An arginine sits on a strand of the target, a DUF402 domain-containing protein from an Anaerolineales bacterium, offering a positive charge beside a threonine-bearing loop. The site also takes in another loop, a helix and a strand rich in hydrophobic side chains. Our binder is an 88-residue minibinder. Its structures and every change in binding described here are computed, not measured.

The target sequence: MRPRATAQSWRIKPMPAQTHALLIAGTYSSQEMQQIALGFIPVDQQDRWFLYFADGWLHVHRSWTGTCIFQLQLTPAEDGGFQTETLIVNRDPAEYRMTDDEYNVALVSYLIDHLLLNRFAELPLPGKMSDADAARHRQHVMGSKPGGSIRLNIVNGQ

The starting binder: HKLSEKEKKEKEARLKAQKASVLKQLKELADLFGSDNGEGALERENKLDKARSLALDPKSTMDQIIAALKELVAAYQKGGFDVTLNVQ

Computed backbone of the complex, before any changes:
């Protein structure tokens, strides 16, 4: 059982004032919510996300910078599980430039399924991409090593 | 010591070739990661623009360009990209 993440488990930044809110529909069983409430603490530099649940909100941060990308409201349901309500998305273009609501909903759902529930899910893509562009996108979002690398080789002549 | 006119032209040609190599490698980096629209993309874009501008500026030194490249590489590494810098 992984350790429970809290706001003190990682260096984080607050959600900025520039945000966009939307309603999303979804439910999680009591068993799923037990896993969601644990969050996710990065274990190495290839982990790109830090997630913690507190006071009815799942907070979703980039691990390297601590930038808050999403806040997802989860409220109790009658069956002992939880339901999703408000998704708050960072809209400060200096911090997060993705404004496609459908993509952002798919991404937060992917992160829950993949990181918190240990469940197969496909990483969403923003619009149509070539295979090469899609591979670069996956590496940026999730830190996969399959993808491009580059070494800049600079000769500093006297 | 005073450089001859021939030596001045050779030094200028070497610097121009070095800057051209920097520009080519910056293009390769941009082509490889050109779909970057995630966290920190604006900072990476700004650092790339700075390095490119210095490489295009006839008055810039290689030391200034290398300093800008170090900042650029650090910004890419912070974003999780596999980018390294080798200076000889």
């Amino acid at each position: 059982m992984r350790p429970r993440a809290t706001a003190q488990s990682w260096r984080i930044k607050p959600m900025p004032a520039q945000t966009h809110a939307l309603l999303i529909a979804g439910t999680y069983s009591s068993q799923e919510m037990q896993q969601i409430a644990l969050g996710f603490i990065p274990v190495d530099q290839q982990d790109r996300w830090f997630l913690y649940f507190a006071d009815g909100w799942l907070h979703v941060h980039r691990s390297w910078t601590g930038t808050c990308i999403f806040q997802l409201q989860l409220t109790p349901a009658e069956d002992g599980g939880f339901q999703t309500e408000t998704l708050i998305v960072n809209r400060d273009p200096a911090e997060y430039r993705m404004t496609d609501d459908e993509y952002n909903v798919a991404l937060v759902s992917y992160l829950i399924d993949h990181l918190l529930l240990n469940r197969f899910a496909e990483l969403p893509l923003p619009g149509k991409m070539s295979d090469a562009d899609a591979a670069r996108h996956r590496q940026h979002v999730m830190g996969s090593k399959p993808g491009g690398s580059i070494r800049l080789n600079i000769v500093n002549g006297q | 010591h005073k450089l001859s006119e021939k030596e001045k032209k050779e030094k200028e040609a070497r610097l121009k070739a070095q800057k051209a190599s920097v520009l080519k490698q910056l293009k390769e980096l941009a082509d490889l990661f050109g779909s970057d629209n995630g966290e920190g993309a604006l900072e990476r874009e700004n650092k790339l623009d700075k390095a490119r501008s210095l490489a295009l500026d006839p008055k810039s030194t290689m030391d200034q360009i290398i300093a800008a490249l170090k900042e650029l590489v650090a910004a890419y590494q912070k974003g999780g990209f596999d980018v390294t810098l080798n200076v000889q």

In this design, our first lead, binder residues 82 to 88 pair backbone to backbone with target I150 to N156. Binder E39 forms a salt bridge with that arginine, target R62.

Does the I66->W/T84->Y design enhance binding to the target? No, it reduces predicted binding. Binder I66 rests against target I154 and N156, while the backbone of binder T84 pairs with target I150 and L152. With both aromatics present, the binder cannot be placed reliably. Crowding is plausible, but we cannot blame either substitution alone.

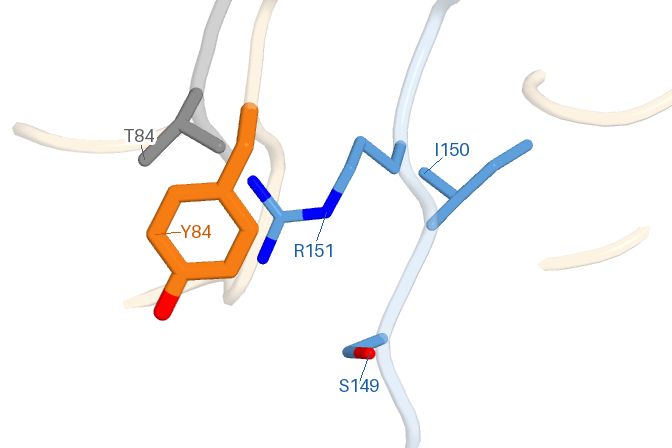
T84->Y is shown near target S149, I150 and R151, with the old side chain gray, the new one orange and target residues blue. Only one of the repeated predictions is pictured each time, with dashes for its possible hydrogen bonds; some don't hold up in repeat predictions, and the text doesn't count them.

Can you tell me whether Q18->M loses or gains affinity relative to the current lead? Neither gain nor loss is predicted. In the binder's first helix, glutamine hydrogen-bonds to the backbone of target V155; methionine instead lies against target N156. The exchange appears even, and Q18 stays.

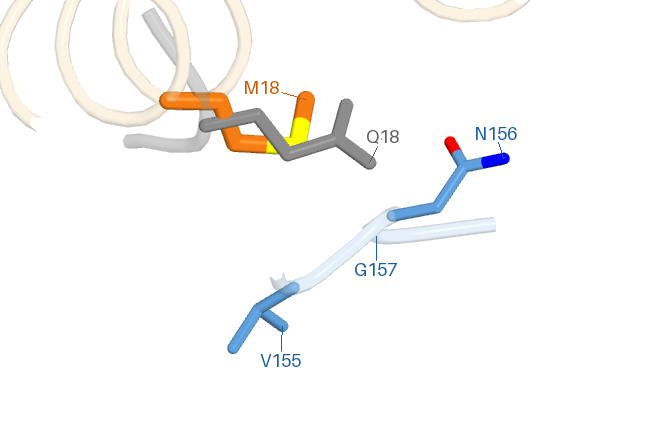
Q18->M is shown with target V155, N156 and G157.

What verdict would you give N37->D? Neutral; modelled binding is about flat. Binder N37, in a loop, only grazes target R97, M98, P126 and H137. Aspartate gains hydrogen bonds to target H140, but binder E39 loses its salt bridge to target R62 and its hydrogen bond to target T65. Gain and loss may cancel, and the current lead stands.

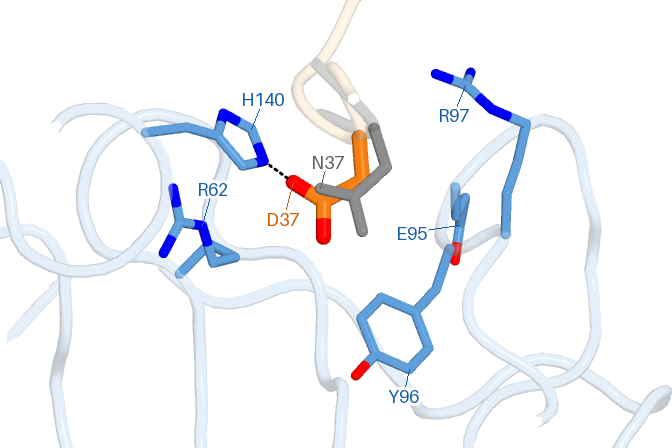
N37->D is shown with target R62, E95, Y96, R97 and H140, the old binder overlaid on the new pose.

And L32->G/N37->K: tighter, looser, or the same? Far tighter, by prediction, and this becomes the current lead. Binder position 32 gives up a backbone hydrogen bond to target R136 and contact with target S149 and I150. Binder K37, however, lies along target R97 and M98 and bonds with them backbone to backbone, while binder G79 gains a backbone hydrogen bond to target H140. Perhaps glycine frees the loop to settle and lysine's long chain supports it, though the credit cannot be divided.

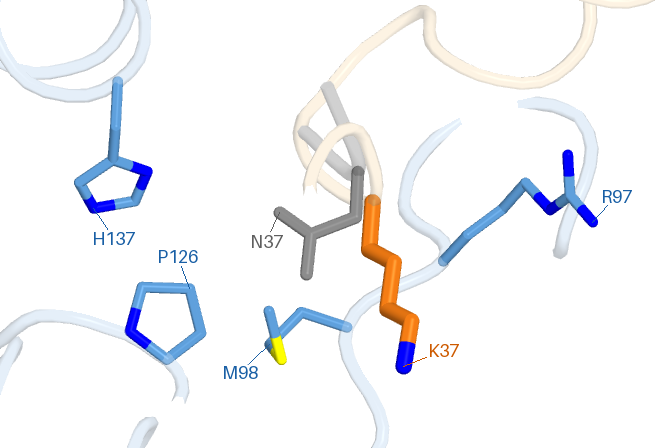
N37->K is shown with target R97, M98, P126 and H137.

Any binding penalty from Q18->F? Yes, a predicted penalty, so Q18 remains. The ring meets target I154, but the hydrogen bond to target V155 goes, and binder I66 loses contact with target I154 and N156. Methionine drops that same bond without evident cost, so disturbing binder I66 seems the likelier cause.

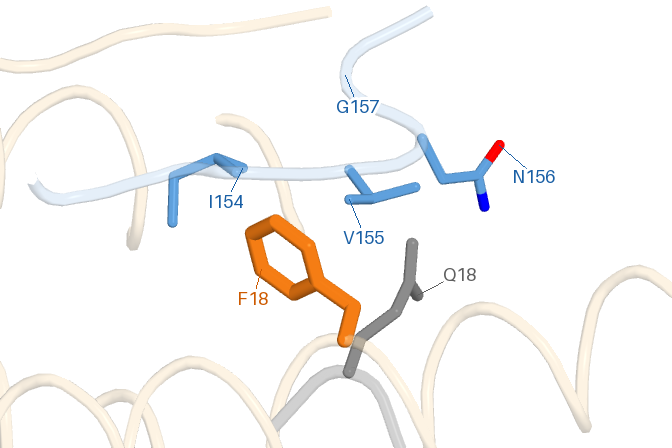
Q18->F is shown with target I154, V155, N156 and G157.

Might E39->L make this a weaker binder? Yes, a far weaker one in the prediction. Besides its salt bridge to target R62, binder E39 hydrogen-bonds to target T65 and T67. Leucine can do neither, and no dependable arrangement of the complex emerges. This polar patch appears to need the carboxylate, which we keep.

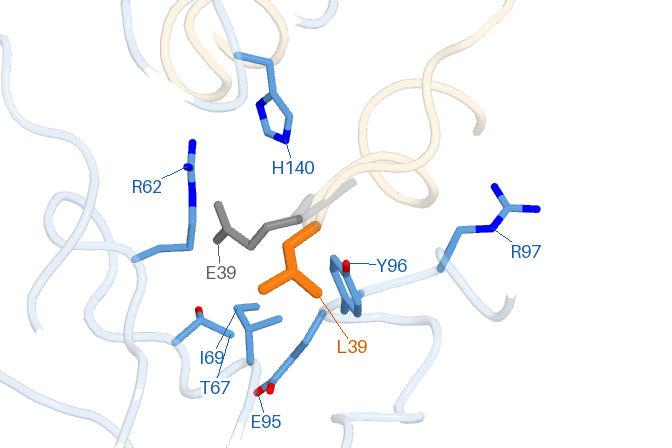
E39->L is overlaid on the earlier pose, with target R62, T67, I69, E95, Y96, R97 and H140.

Does K37->F enhance binding? No, it greatly reduces computed binding, and K37 stays. Lysine holds the binder's loop against target R97 and M98; with phenylalanine, the binder's placement becomes uncertain. A rigid ring presumably fits poorly where a slender, flexible chain can lie.

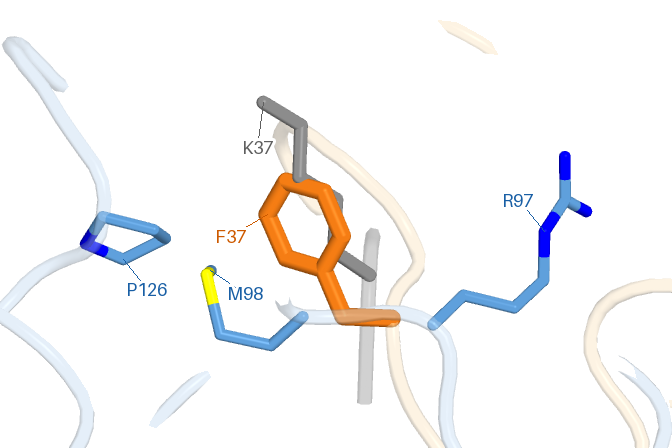
K37->F is shown with target R97, M98 and P126.

Would you say E28->P loses or gains affinity? It loses a great deal of predicted affinity and is set aside. Binder E28 only brushes target R136, and proline only brushes target F120 and I150. Yet the binder shifts, and its K37 loses the backbone bonds to target R97 and M98. Proline lacks the amide hydrogen a helix needs, so distortion of the first helix may spread to the loop.

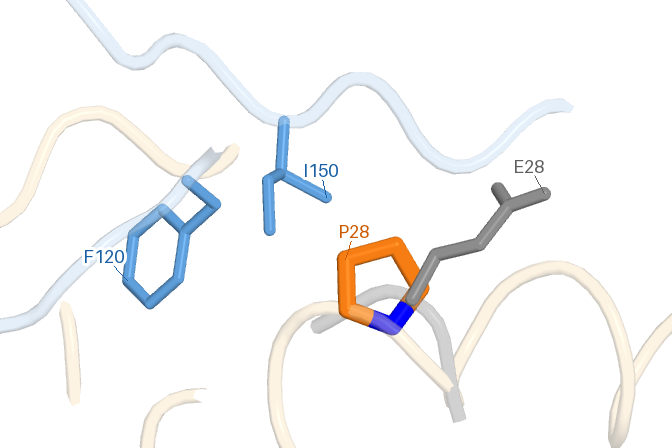
E28->P is shown with target F120 and I150, the old binder overlaid on the new pose.

What is your verdict on Q18->M/K37->D? Strongly unfavourable; modelled binding goes down, and neither is kept. The current lead's bonds to target V155, R97 and M98 give way to a complex too uncertain to read. Since Q18->M alone is neutral in the starting design, suspicion falls on losing lysine. Aspartate can match asparagine there and still fall short of lysine here.

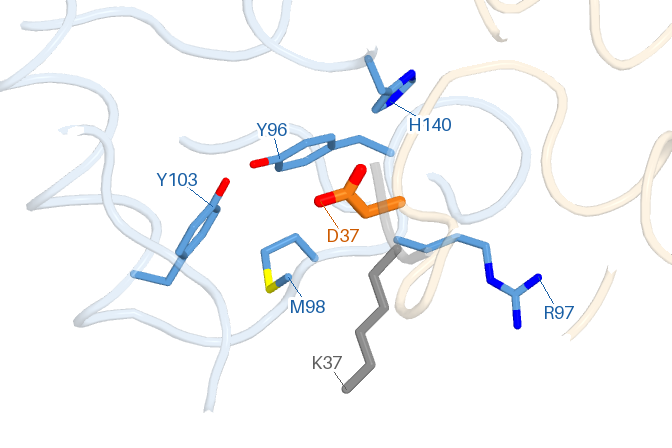
K37->D is shown with target Y96, R97, M98, Y103 and H140.

Tighter, looser, or the same with Q18->R/L42->T? Tighter, as computed, and both enter the current lead. Binder R18 stretches along target V155 and N156 to hydrogen-bond with the backbone of target G157, and binder D63 gains a bond to target N156. In the second helix, binder L42 leans on target P93, A94 and R97; threonine keeps the A94 contact and hydrogen-bonds to the P93 backbone. Either substitution, or both, could supply the gain.

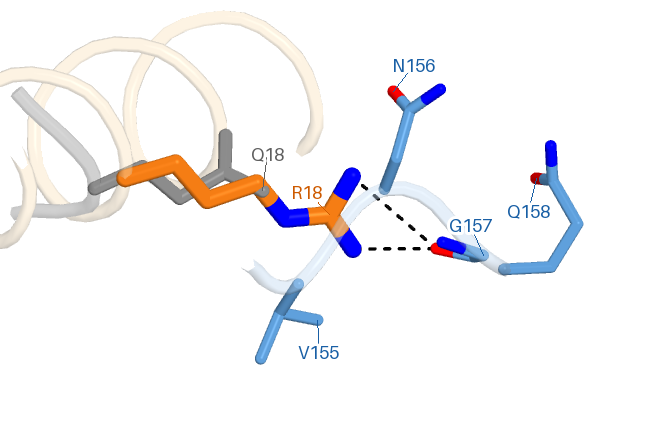
Q18->R is shown with target V155, N156, G157 and Q158.

Is there a penalty for T42->Y/N86->W? Yes, predicted binding falls, and the current lead holds. Binder Y42 touches target P93 and A94 but lacks threonine's hydrogen bond. Binder W86 preserves the strand pairing and meets target R151, but forfeits asparagine's bond to target N153. Added bulk seems a poor exchange for polar bonds at one or both positions.

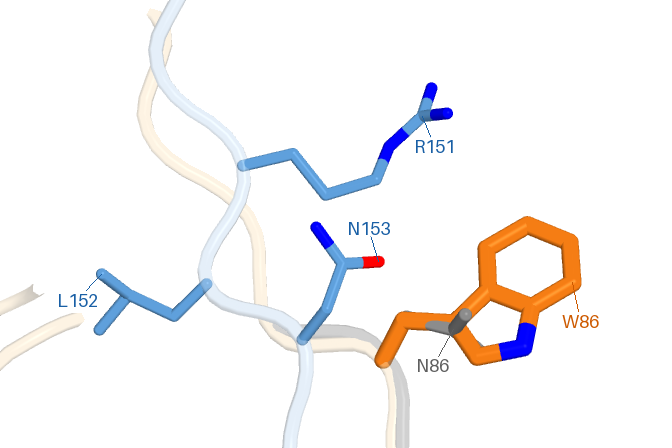
N86->W is shown with target R151, L152 and N153.

I wonder, does G38->F/V73->W make a weaker binder? Yes, it is predicted to be far weaker, so neither stays. Binder position 73 scarcely reaches target L152 before or after. Binder G38 makes only light contact, whereas F38 presses among target W49, R62, Y96, Y103, L107, H140 and V141. Although binder D63 loses its bond to target N156, the contacts hardly explain so large a fall. Strain in the binder's loop or core is possible.

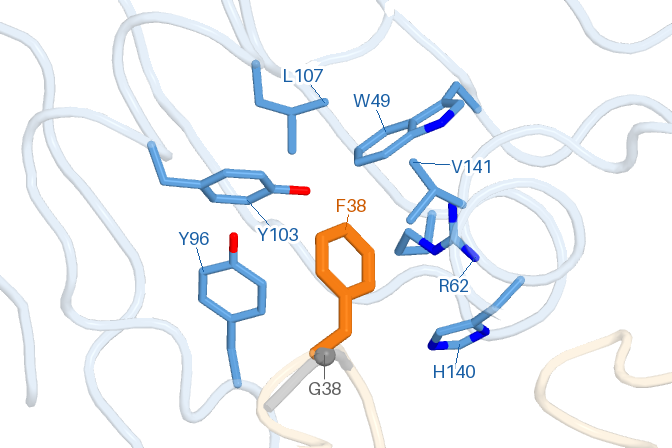
G38->F is shown with target W49, R62, Y96, Y103, L107, H140 and V141.

Does L56->K improve binding? No, computed binding is essentially unaltered. Neither residue at this position in the binder's second helix makes lasting contact with the target, which probably explains the indifference. L56 stays.

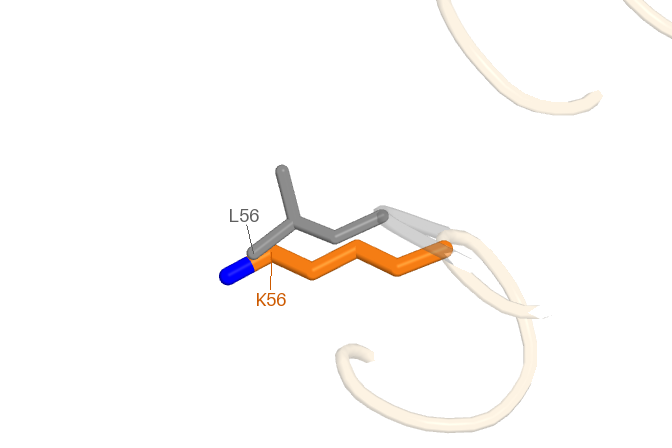
L56->K is shown, with no target residue close enough to draw.

Could you tell me whether G40->R gains or loses affinity? It loses heavily in the prediction, and glycine stays. Binder G40 bonds backbone to backbone with target E95; with arginine, no trustworthy placement is found. So close an approach may leave no room for a large side chain, or require glycine's backbone freedom.

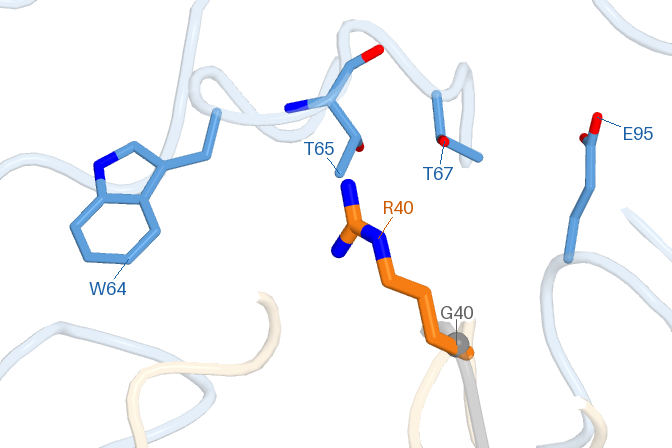
G40->R is overlaid on the earlier pose, with target W64, T65, T67 and E95.

How would you judge V83->M? Favourable; predicted binding goes up, and methionine joins the current lead. On the binder's strand, valine only just reaches target I150, while methionine nestles against both target I150 and L152. Its longer, flexible, nonpolar chain probably fills space beside the paired backbones.

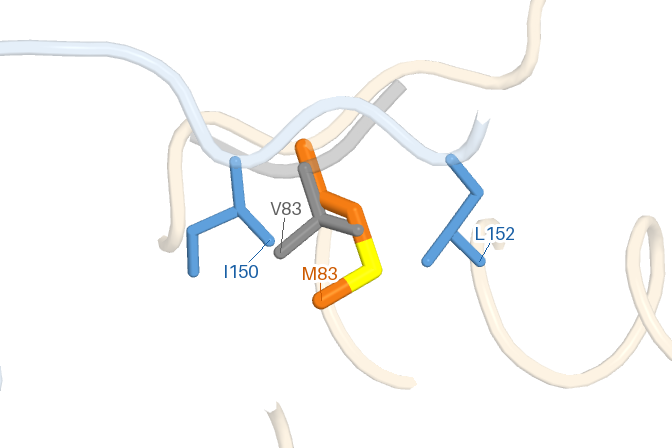
V83->M is shown with target I150 and L152.

Is V73->L/G80->Y tighter, looser, or the same? Far looser, as modelled, and neither is retained. Binder V73 skims target L152, and binder G80 skims target R48, W64 and Q139; afterwards, the complex has no reliable geometry. Tyrosine may disrupt the turn into the binder's strand, but leucine's part is not separated out.

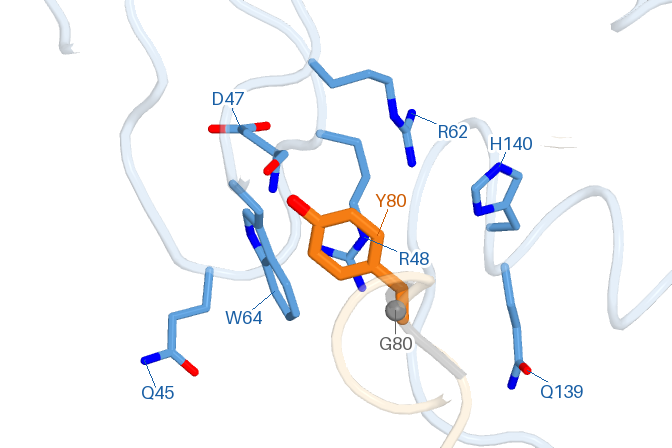
G80->Y is overlaid on the earlier pose, with target Q45, D47, R48, R62, W64, Q139 and H140.

Any penalty from F33->L? None is predicted, and no bonus either. Binder F33 rests on target R136, whereas leucine makes only glancing contact with target R136 and I150. The ring's contact apparently adds little, and F33 stays.

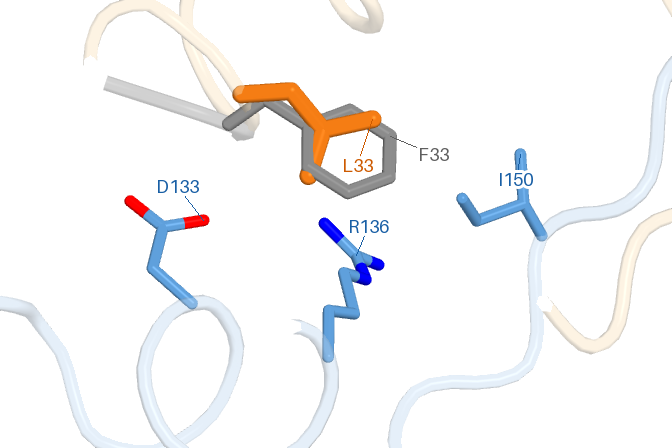
F33->L is shown with target D133, R136 and I150.

The best design overall carries Q18->R/L32->G/N37->K/L42->T/V83->M. Its interface is confidently modelled, and it is predicted to bind far better than the start.

Its sequence: HKLSEKEKKEKEARLKARKASVLKQLKELADGFGSDKGEGATERENKLDKARSLALDPKSTMDQIIAALKELVAAYQKGGFDMTLNVQ

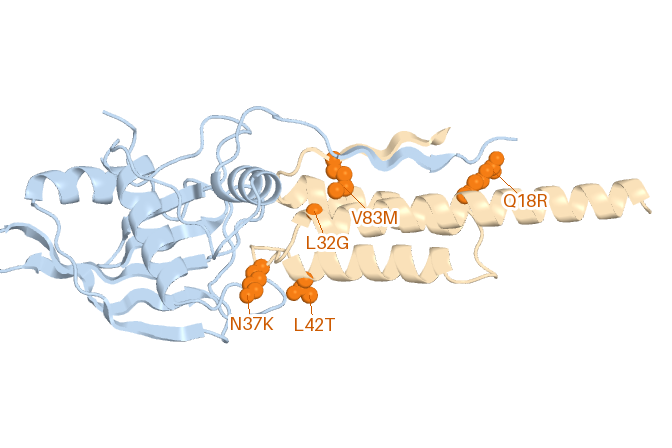
The whole final complex is shown with the target pale blue, the binder pale orange and side chains that differ from the start as orange spheres.

So what does this target want from a binder? The predictions favour a closely fitted loop: glutamate at binder position 39 for target R62, T65 and T67, lysine at 37 along target R97 and M98, and glycine at 40 against target E95. They also favour a binder strand paired with target I150 to N156, with a long, flexible hydrophobe such as methionine at binder position 83.

Around these, the predictions favour binder R18 and T42 together, both able to donate hydrogen bonds to the target's backbone. Neither is tested alone, and binder G32 likewise arrives only in company with K37.

What they discourage is proline within the binder's first helix, a hydrophobe in place of its E39, and a ring at binder position 18 or 37. Designs that put bulky residues at binder glycines 38, 40 or 80 all fare far worse in prediction, though only 40 is tested alone. Throughout, side chains that extend contact while preserving the backbone pairings are favoured over added aromatic bulk.